# Substitutions in a nanobody modelled against an alphaproteobacterial transcriptional regulator

Target, a transcriptional regulator from Alphaproteobacteria (possibly a single domain): MLSGIQIKMARSALDWSLKDLADACGLSEKTIRRLESERMIQSTTVKTLTLVKSTLEAAGIEFLGTPDDRPGIRIGRPSSKCE

Starting binder, a 119-residue nanobody (VHH): QVQLVESGGGLVQAGGTLKLSCAASGSLSSFISLAWYRQAPGKQRELVASIGIVDGTNYADSVKGRFTISKDNAENTLYLRMNSLKPEDTAVYYCKAKYAYRGDRPDYWGQGTQVTVSS

The two are predicted to dock like this:
Amino acid sequence: MLSGIQIKMARSALDWSLKDLADACGLSEKTIRRLESERMIQSTTVKTLTLVKSTLEAAGIEFLGTPDDRPGIRIGRPSSKCE
Amino acid sequence: QVQLVESGGGLVQAGGTLKLSCAASGSLSSFISLAWYRQAPGKQRELVASIGIVDGTNYADSVKGRFTISKDNAENTLYLRMNSLKPEDTAVYYCKAKYAYRGDRPDYWGQGTQVTVSS
């Protein structure tokens, strides 16, 4: 379970625009903008949310807390330059 | 510095199938996204399909259900399988690769491959 602000935090930490995240996920910018606007991303977007979460985790983001309890991120090492 | 080379284009009758390939000189896993674009004469280049880091896919409405994007990281090759081709799909098809911003890396484009669909 993620909040829109956790996605925005993660994207900002990577210095990615909305377009960069959309491209990385294979989603539209409209979809990313919608997800970032939701206080609690609901189960009706579970497939899309999983894709965004996995993409950001692959880029080095660890998600902490929940939408209702200290939502946050931890920044890992940047992805390898060779990967 | 990364080179992208498309192949597999050609002339096909309506209803036919083609599979485009885009060979990369570097690792595909280094890109945040890979995509196919197309440009018909007198039109703007448009997105056809894209695939993200974790294989999420996005398709233009005009090609959904007919085209499939895929990649093979071991072969460093991006694919577009095009089924049920229509004359409206006639265009030069380009592959595109994009790095995330870290070290100011540009988008990379291939030279394009012509697809012509006759009625």
């Amino acid at each position: 379970m993620l909040s829109g602000i956790q996605i925005k935090m993660a994207r900002s930490a990577l210095d990615w625009s909305l377009k960069d995240l959309a491209d990385a996920c294979g989603l539209s910018e409209k979809t990313i903008r919608r997800l970032e606007s939701e206080r609690m991303i609901q189960s009706t977007t579970v497939k899309t949310l999983t894709l965004v979460k996995s993409t950001l985790e692959a880029a080095g983001i660890e998600f902490l807390g929940t939408p209702d309890d200290r939502p946050g991120i931890r920044i890992g090492r940047p992805s390898s330059k060779c990967e | 510095q990364v080179q992208l080379v498309e192949s597999g284009g050609g002339l096909v009758q309506a209803g036919g199938t083609l599979k485009l390939s885009c060979a990369a000189s570097g690792s595909l896993s280094s890109f945040i996204s890979l995509a196919w674009y197309r440009q018909a004469p007198g039109k703007q280049r448009e997105l056809v399909a894209s695939i993200g880091i974790v294989d999420g896919t996005n398709y233009a409405d005009s090609v959904k259900g007919r085209f499939t994007i895929s990649k093979d990281n071991a072969e460093n090759t991006l694919y577009l399988r095009m089924n049920s081709l229509k004359p409206e799909d006639t265009a030069v098809y380009y592959c595109k690769a994009k790095y995330a911003y870290r070290g100011d890396r540009p988008d990379y484009w291939g030279q394009g491959t012509q697809v012509t669909v006759s009625s």

The site lay mainly on two largely helical stretches of the target, Leu14 to Leu27 and Leu51 to Ala59. It included nonpolar residues such as Trp16 and Ala24, alongside the charged Lys19, Asp20 and Asp23. Numbering is sequential along each chain and follows no antibody scheme.

All structures and outcomes are model predictions, untested by experiment. Each design was made from, and compared with, the best one so far, called the reference. Every substitution lay in the nanobody's binding loops, CDR1 to CDR3.

## CDR2 and its neighbouring loops

The starting binder could not be placed reliably on the target, so its contacts were unknown. The first design, G52D, put a carboxylate on a CDR2 glycine. Its predicted affinity was lower than the reference's. It too lacked a reliable placement, leaving no contacts to explain the result.

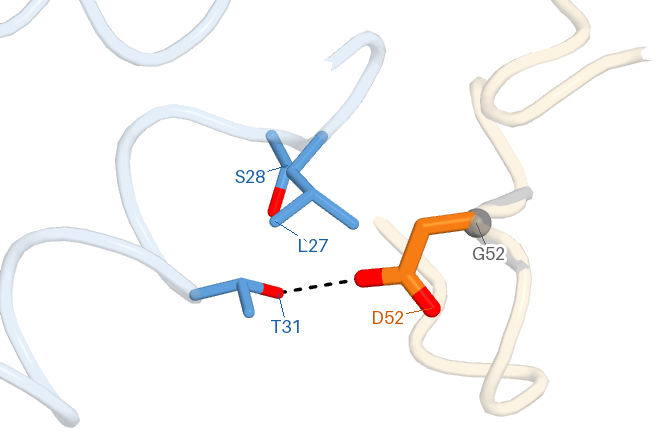
G52D is shown near target Leu27, Ser28 and Thr31, with the old binder laid onto the new pose, the old side chain gray, the new one orange and target residues blue. Only one of the repeated predictions is pictured each time, with dashes for its possible hydrogen bonds; only those that persist from model to model count as bonds in the text.

F31L/G52P shrank an aromatic residue in CDR1 and put proline at the same glycine. The computed result was a regression from the reference. The binding mode remained unresolved, and neither substitution could be singled out.

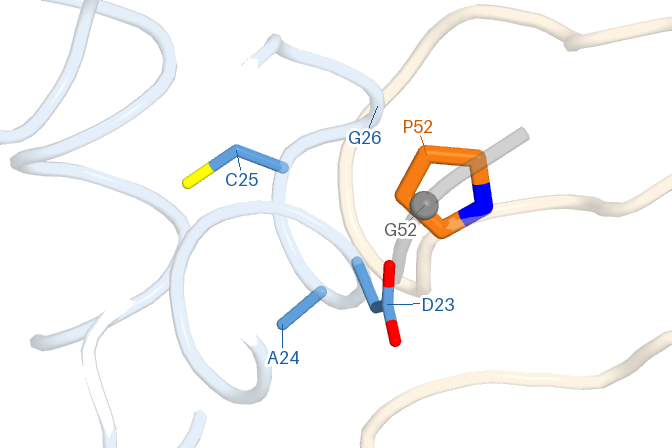
G52P is shown with target Asp23, Ala24, Cys25 and Gly26.

I32Y/I51N replaced two isoleucines with unknown contacts, one in CDR1 and one in CDR2. With this pair, affinity was expected to fall. Again, no dependable complex emerged to suggest why.

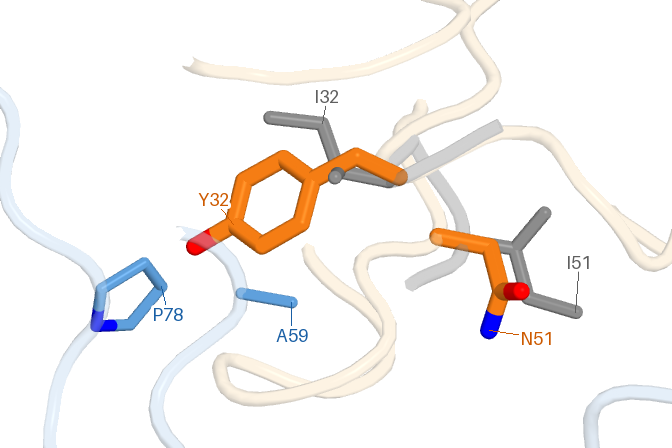
I32Y/I51N is shown near target Ala59 and Pro78, with the old binder laid onto the new pose.

I53M/Y101F exchanged a branched CDR2 side chain for a longer, flexible one and removed a hydroxyl in CDR3. Per the model, it probably boosted affinity, and it became the reference. The binder now had a defined position: its Met53 rested against target Trp16, Ala24, Thr55, Ala58 and Ala59 and formed a backbone-to-backbone hydrogen bond with Ala24. Binder Phe101 made no consistent contact. Methionine plausibly adapted to this mostly nonpolar patch, although neither substitution was tried alone.

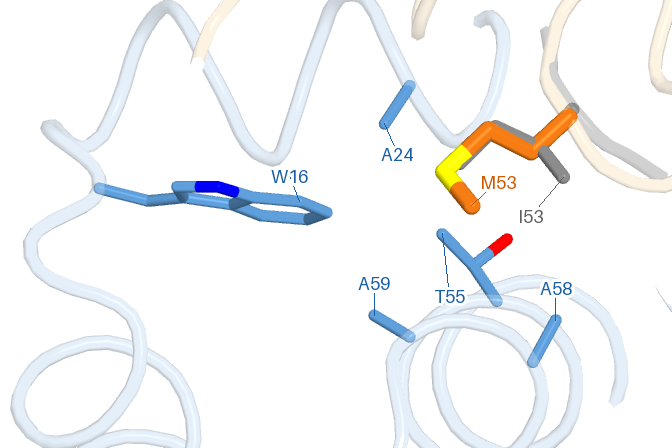
I53M is shown with target Trp16, Ala24, Thr55, Ala58 and Ala59.

## The target's aspartates and the adjoining nonpolar surface

S33G/V54L altered CDR1 Ser33, which lay against target Asp23, and CDR2 Val54, which contacted target Leu51 and Ser54. Modelled affinity appeared lower than the reference's. The binder shifted, with Gly33 only grazing the target and Leu54 retaining just target Leu51. Binder Met53 lost its packing against target Ala24, and target Asp23 traded its salt bridge to binder Lys98 for bonds to binder Lys96 and Tyr37. The new contacts apparently did not make up for those lost.

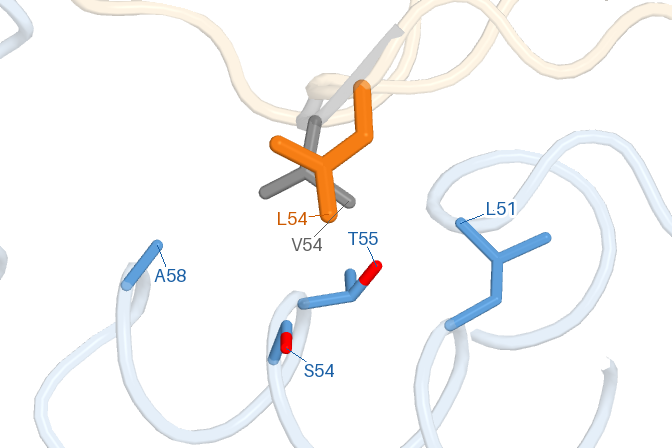
V54L is shown with target Leu51, Ser54, Thr55 and Ala58.

V54T/K98R changed the same valine and CDR3 Lys98, which formed salt bridges with target Asp20 and Asp23 near the like-charged target Lys19. The prediction was a large regression. The binder no longer had a reliable placement, which could have reflected either added polarity beside target Leu51 or the bulkier cation.

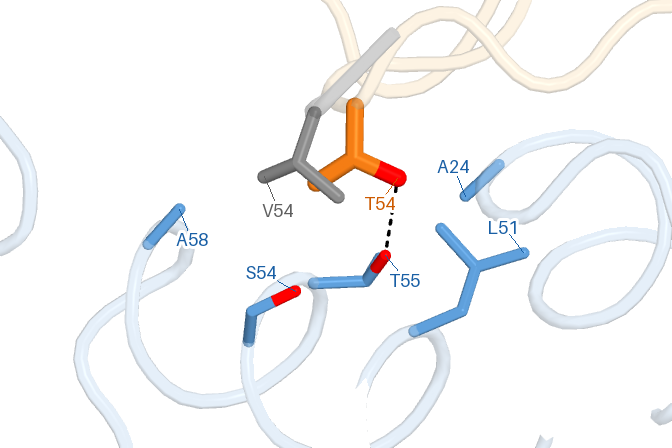
V54T is shown with target Ala24, Leu51, Ser54, Thr55 and Ala58.

I32F enlarged CDR1 Ile32, which sat against target Trp16, Asp20 and Ala24. With phenylalanine there, affinity was expected to fall sharply. No well-defined complex remained, suggesting that a space suited to isoleucine could not take an aromatic ring.

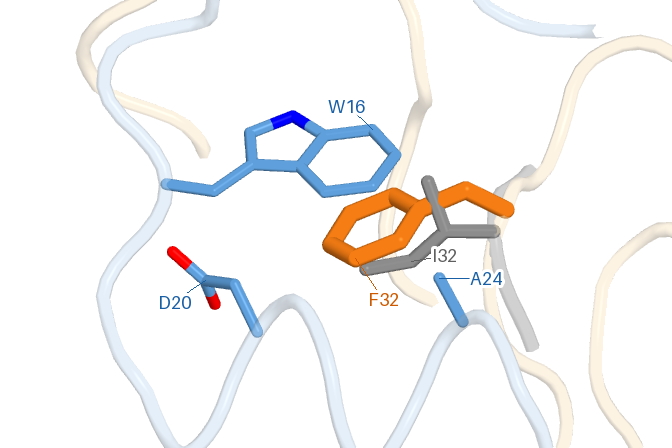
I32F is shown with target Trp16, Asp20 and Ala24.

I32F/R105K paired that substitution with one at CDR3 Arg105, which formed a salt bridge with target Asp20 and a hydrogen bond to the backbone of target Asp15. According to the model, the pair probably lowered affinity greatly. The binding mode was again unresolved. Because I32F had done this alone, little could be inferred about the lysine.

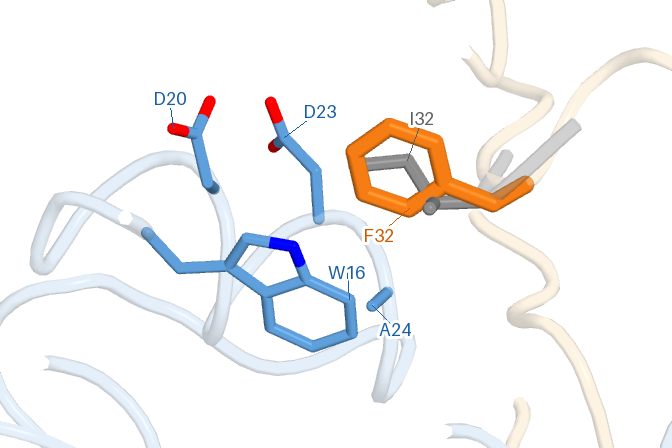
I32F is shown with target Trp16, Asp20, Asp23 and Ala24.

S33A/A100L removed the serine hydroxyl beside target Asp23 and enlarged CDR3 Ala100, which only brushed target Trp16. Predicted affinity was below the reference's. Binder Ala33 still met target Asp23, while Leu100 contacted target Trp16 and Asp20 and made a backbone hydrogen bond to Trp16. These added contacts did not explain the decline; the lost hydroxyl or a nonpolar group crowding a carboxylate may have outweighed them.

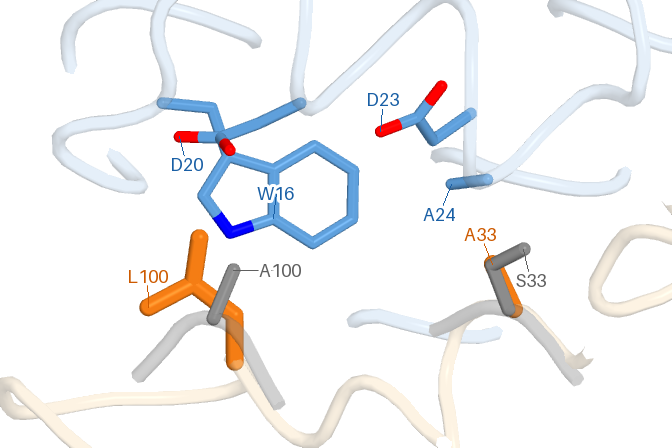
S33A/A100L is shown with target Trp16, Asp20, Asp23 and Ala24.

G56T/N58S changed two lightly engaged CDR2 residues: Gly56 skimmed target Cys25, Gly26 and Leu51, and Asn58 just reached target Gly26. The computed outcome was a steep regression. The binder could not be positioned with confidence. Threonine may have crowded the target or strained the loop, although the serine could also have contributed.

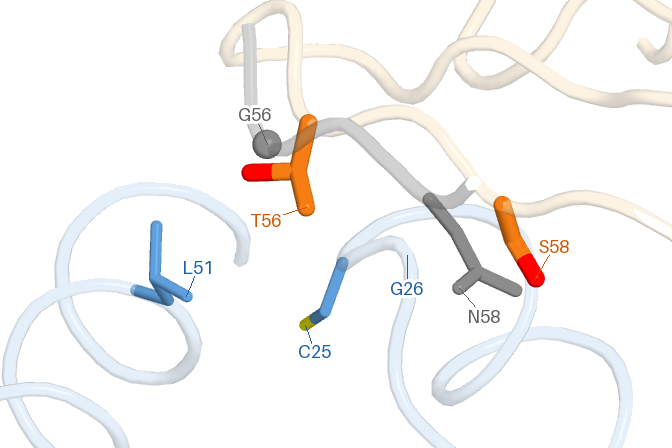
G56T/N58S is shown with target Cys25, Gly26 and Leu51.

I32R/S33T replaced the adjacent CDR1 residues that together covered target Trp16, Asp20, Asp23 and Ala24. A binder carrying both substitutions was predicted to lose much affinity. It had no dependable placement. Despite the nearby aspartates, arginine may have been a poor replacement for compact nonpolar packing, though its effect was not separated from threonine's.

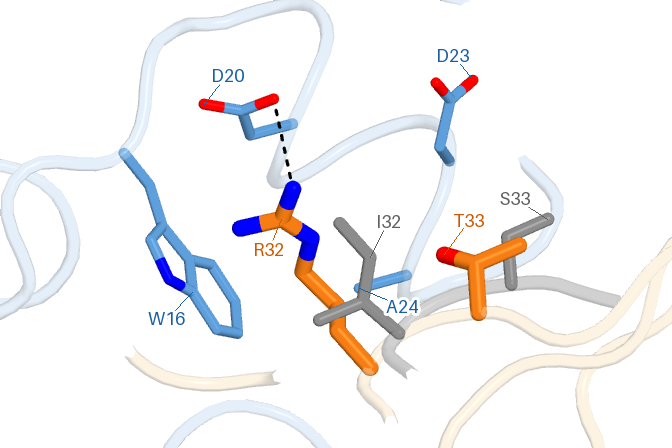
I32R/S33T is shown with target Trp16, Asp20, Asp23 and Ala24.

K98R/R102K swapped two CDR3 cations, Lys98 at target Asp20 and Asp23, and Arg102 in marginal contact with target Leu14 and Asp15. Per the model, the swap probably lowered affinity. Binder Arg98 kept the salt bridges but now pressed against target Lys19. Binder Lys102 had no lasting contact, and Arg105 gained a hydrogen bond to the backbone of target Leu14. Closer contact between like charges was one possible cost, and the loss of Arg102 another.

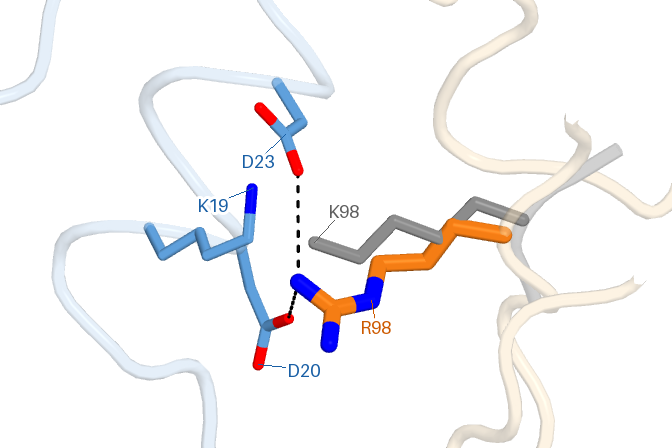
K98R is shown with target Lys19, Asp20 and Asp23.

G52L/A100W added bulk at binder Gly52, which grazed target Asp23 and Ala24, and at Ala100 beside target Trp16. Modelled affinity was far lower than the reference's. No reliable complex was obtained, perhaps because one or both small residues had allowed the loops to approach closely.

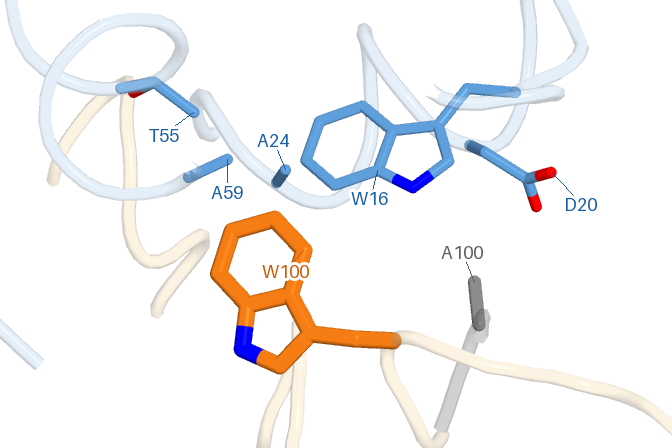
A100W is shown with target Trp16, Asp20, Ala24, Thr55 and Ala59, with the variant laid onto the earlier design's pose.

S33I/A100Y enlarged the binder residues next to target Asp23 and Trp16, respectively. The prediction was a major step down from the reference. The binder's position became uncertain. Crowding was a plausible cause, consistent with the other designs that enlarged Ala100, but each of those also carried a second substitution.

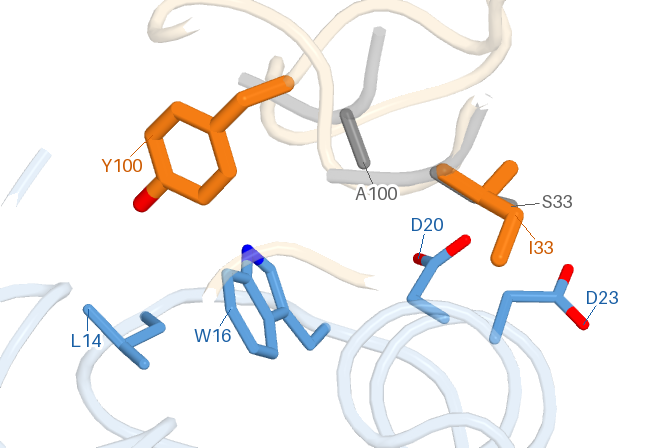
S33I/A100Y is shown with target Leu14, Trp16, Asp20 and Asp23, with the variant laid onto the earlier design's pose.

V54T alone replaced a methyl with a hydroxyl on the binder valine facing target Leu51 and Ser54. With this change, affinity was expected to drop steeply. The defined binding mode disappeared. Since threonine and valine are similar in shape, the result suggested a need for nonpolar character here. It also meant that V54T was enough to account for the V54T/K98R outcome.

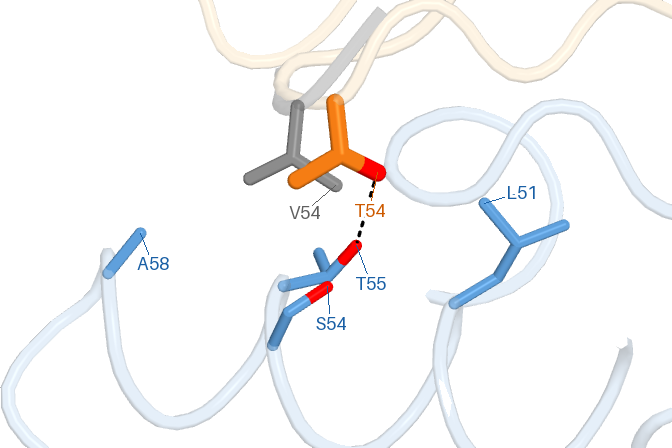
V54T is shown with target Leu51, Ser54, Thr55 and Ala58.

## The CDR3 rim and the target's Gly26 loop

P106E replaced a CDR3 proline that had no persistent contact with the target. In the model, it probably raised affinity, and it was carried forward into the reference. Binder Glu106 made no persistent contact either, so the interface offered no direct explanation. An effect on loop conformation was possible.

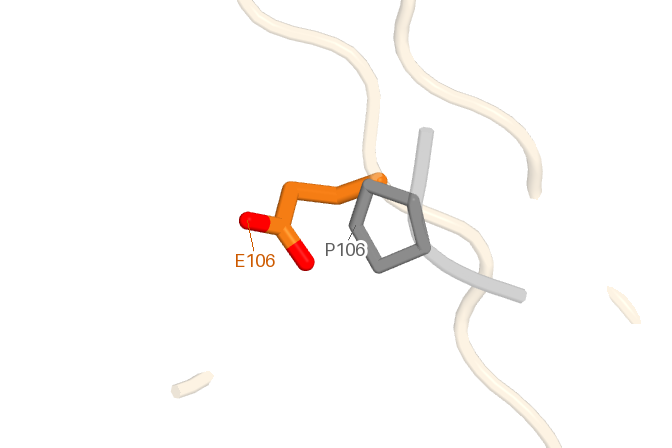
P106E is shown, with no target residue close enough to be drawn.

N58V/G103P changed CDR2 Asn58, which in this reference lay against target Gly26, and CDR3 Gly103, which had no regular partner on the target. Predicted affinity was higher, and this design became the reference. Binder Val58 reached both Gly26 and Leu27 of the target, and binder Arg102 settled against target Asp15, while Pro103 made no consistent contact. Valine may have added nonpolar packing and proline may have stiffened CDR3, but their contributions were not separated.

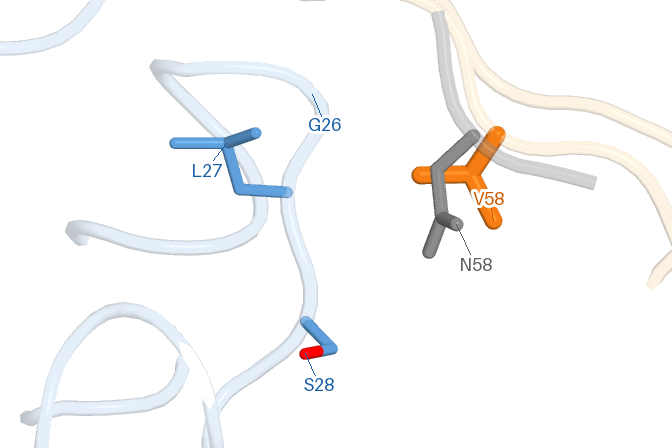
N58V is shown with target Gly26, Leu27 and Ser28.

G56F placed an aromatic ring on the CDR2 glycine that skimmed target Cys25, Gly26 and Leu51. The computed result was a large regression. Phe56 did contact target Gly26 and Leu51, but binder Val54 lost its contact with target Thr55, and binder Val58 its contact with target Leu27. As suspected for threonine, a side chain here probably disturbed the seating of the loop.

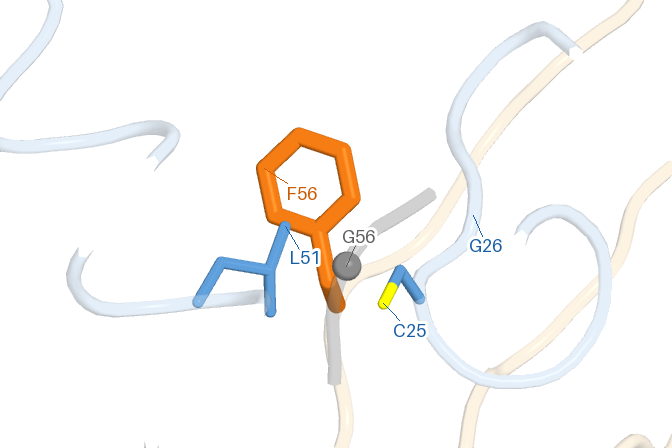
G56F is shown with target Cys25, Gly26 and Leu51.

V58P/R102G replaced the binder valine on target Gly26 and Leu27 and the binder arginine on target Asp15. Per the model, the pair probably reduced affinity severely. The binder could no longer be placed reliably. Proline may have distorted CDR2, glycine may have loosened CDR3 while removing a contact, or both.

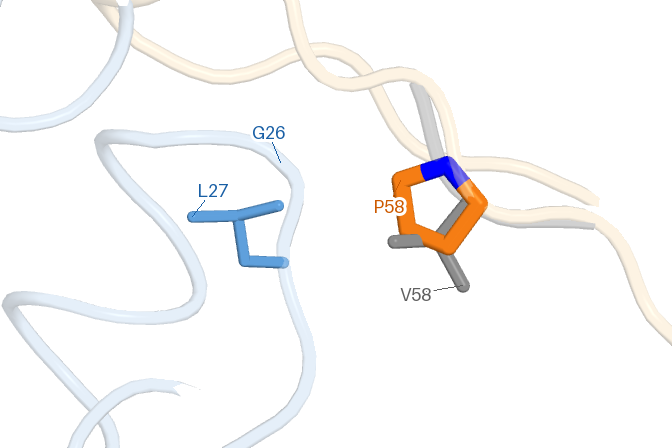
V58P is shown with target Gly26 and Leu27, with the variant laid onto the earlier design's pose.

## The interface as a whole

The best design carried I53M/N58V/Y101F/G103P/P106E. It was predicted to bind far better than the starting nanobody, with moderate confidence in the modelled interface.

Its sequence: QVQLVESGGGLVQAGGTLKLSCAASGSLSSFISLAWYRQAPGKQRELVASIGMVDGTVYADSVKGRFTISKDNAENTLYLRMNSLKPEDTAVYYCKAKYAFRPDREDYWGQGTQVTVSS

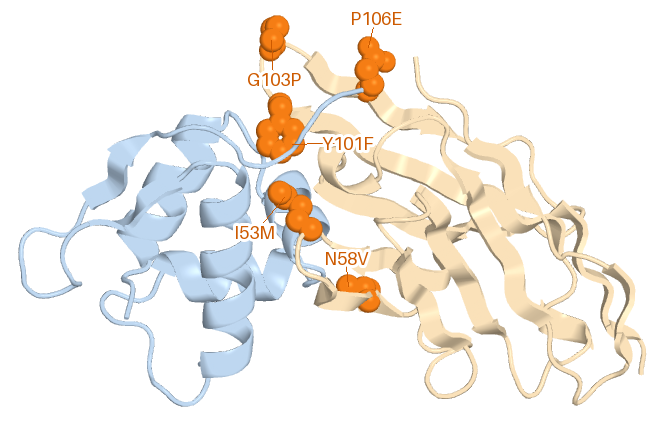
The whole complex is shown with the target pale blue, the binder pale orange and side chains that differ from the start as orange spheres.

The predictions favored closely fitting nonpolar side chains at the centre of the interface. Binder Ile32 covered target Trp16, Asp20 and Ala24, and the flexible Met53 lay across target Ala24, Thr55, Ala58 and Ala59, anchored by its backbone hydrogen bond. Compact valines suited binder position 54, against target Ser54 and Thr55, and position 58, against target Gly26 and Leu27. In this complex, binder Phe101 also rested on target Trp16 and Ala59.

Beside that centre, the favored binder met the target's aspartates with cations, its Lys98 pairing with Asp20 and Asp23 and its Arg105 with Asp20, while its Arg102 lay against Asp15. It kept small residues where the chains came close: Ser33 at target Asp23, Ala100 with a backbone hydrogen bond to target Trp16, and glycines at 52 and 56.

Single substitutions in the binder argued against an aromatic ring at 32 or 56, a hydroxyl at 54 and a carboxylate at 52. Less directly, through paired substitutions, the predictions also disfavored enlarging Ala100 or replacing Ser33, Lys98 or Arg102.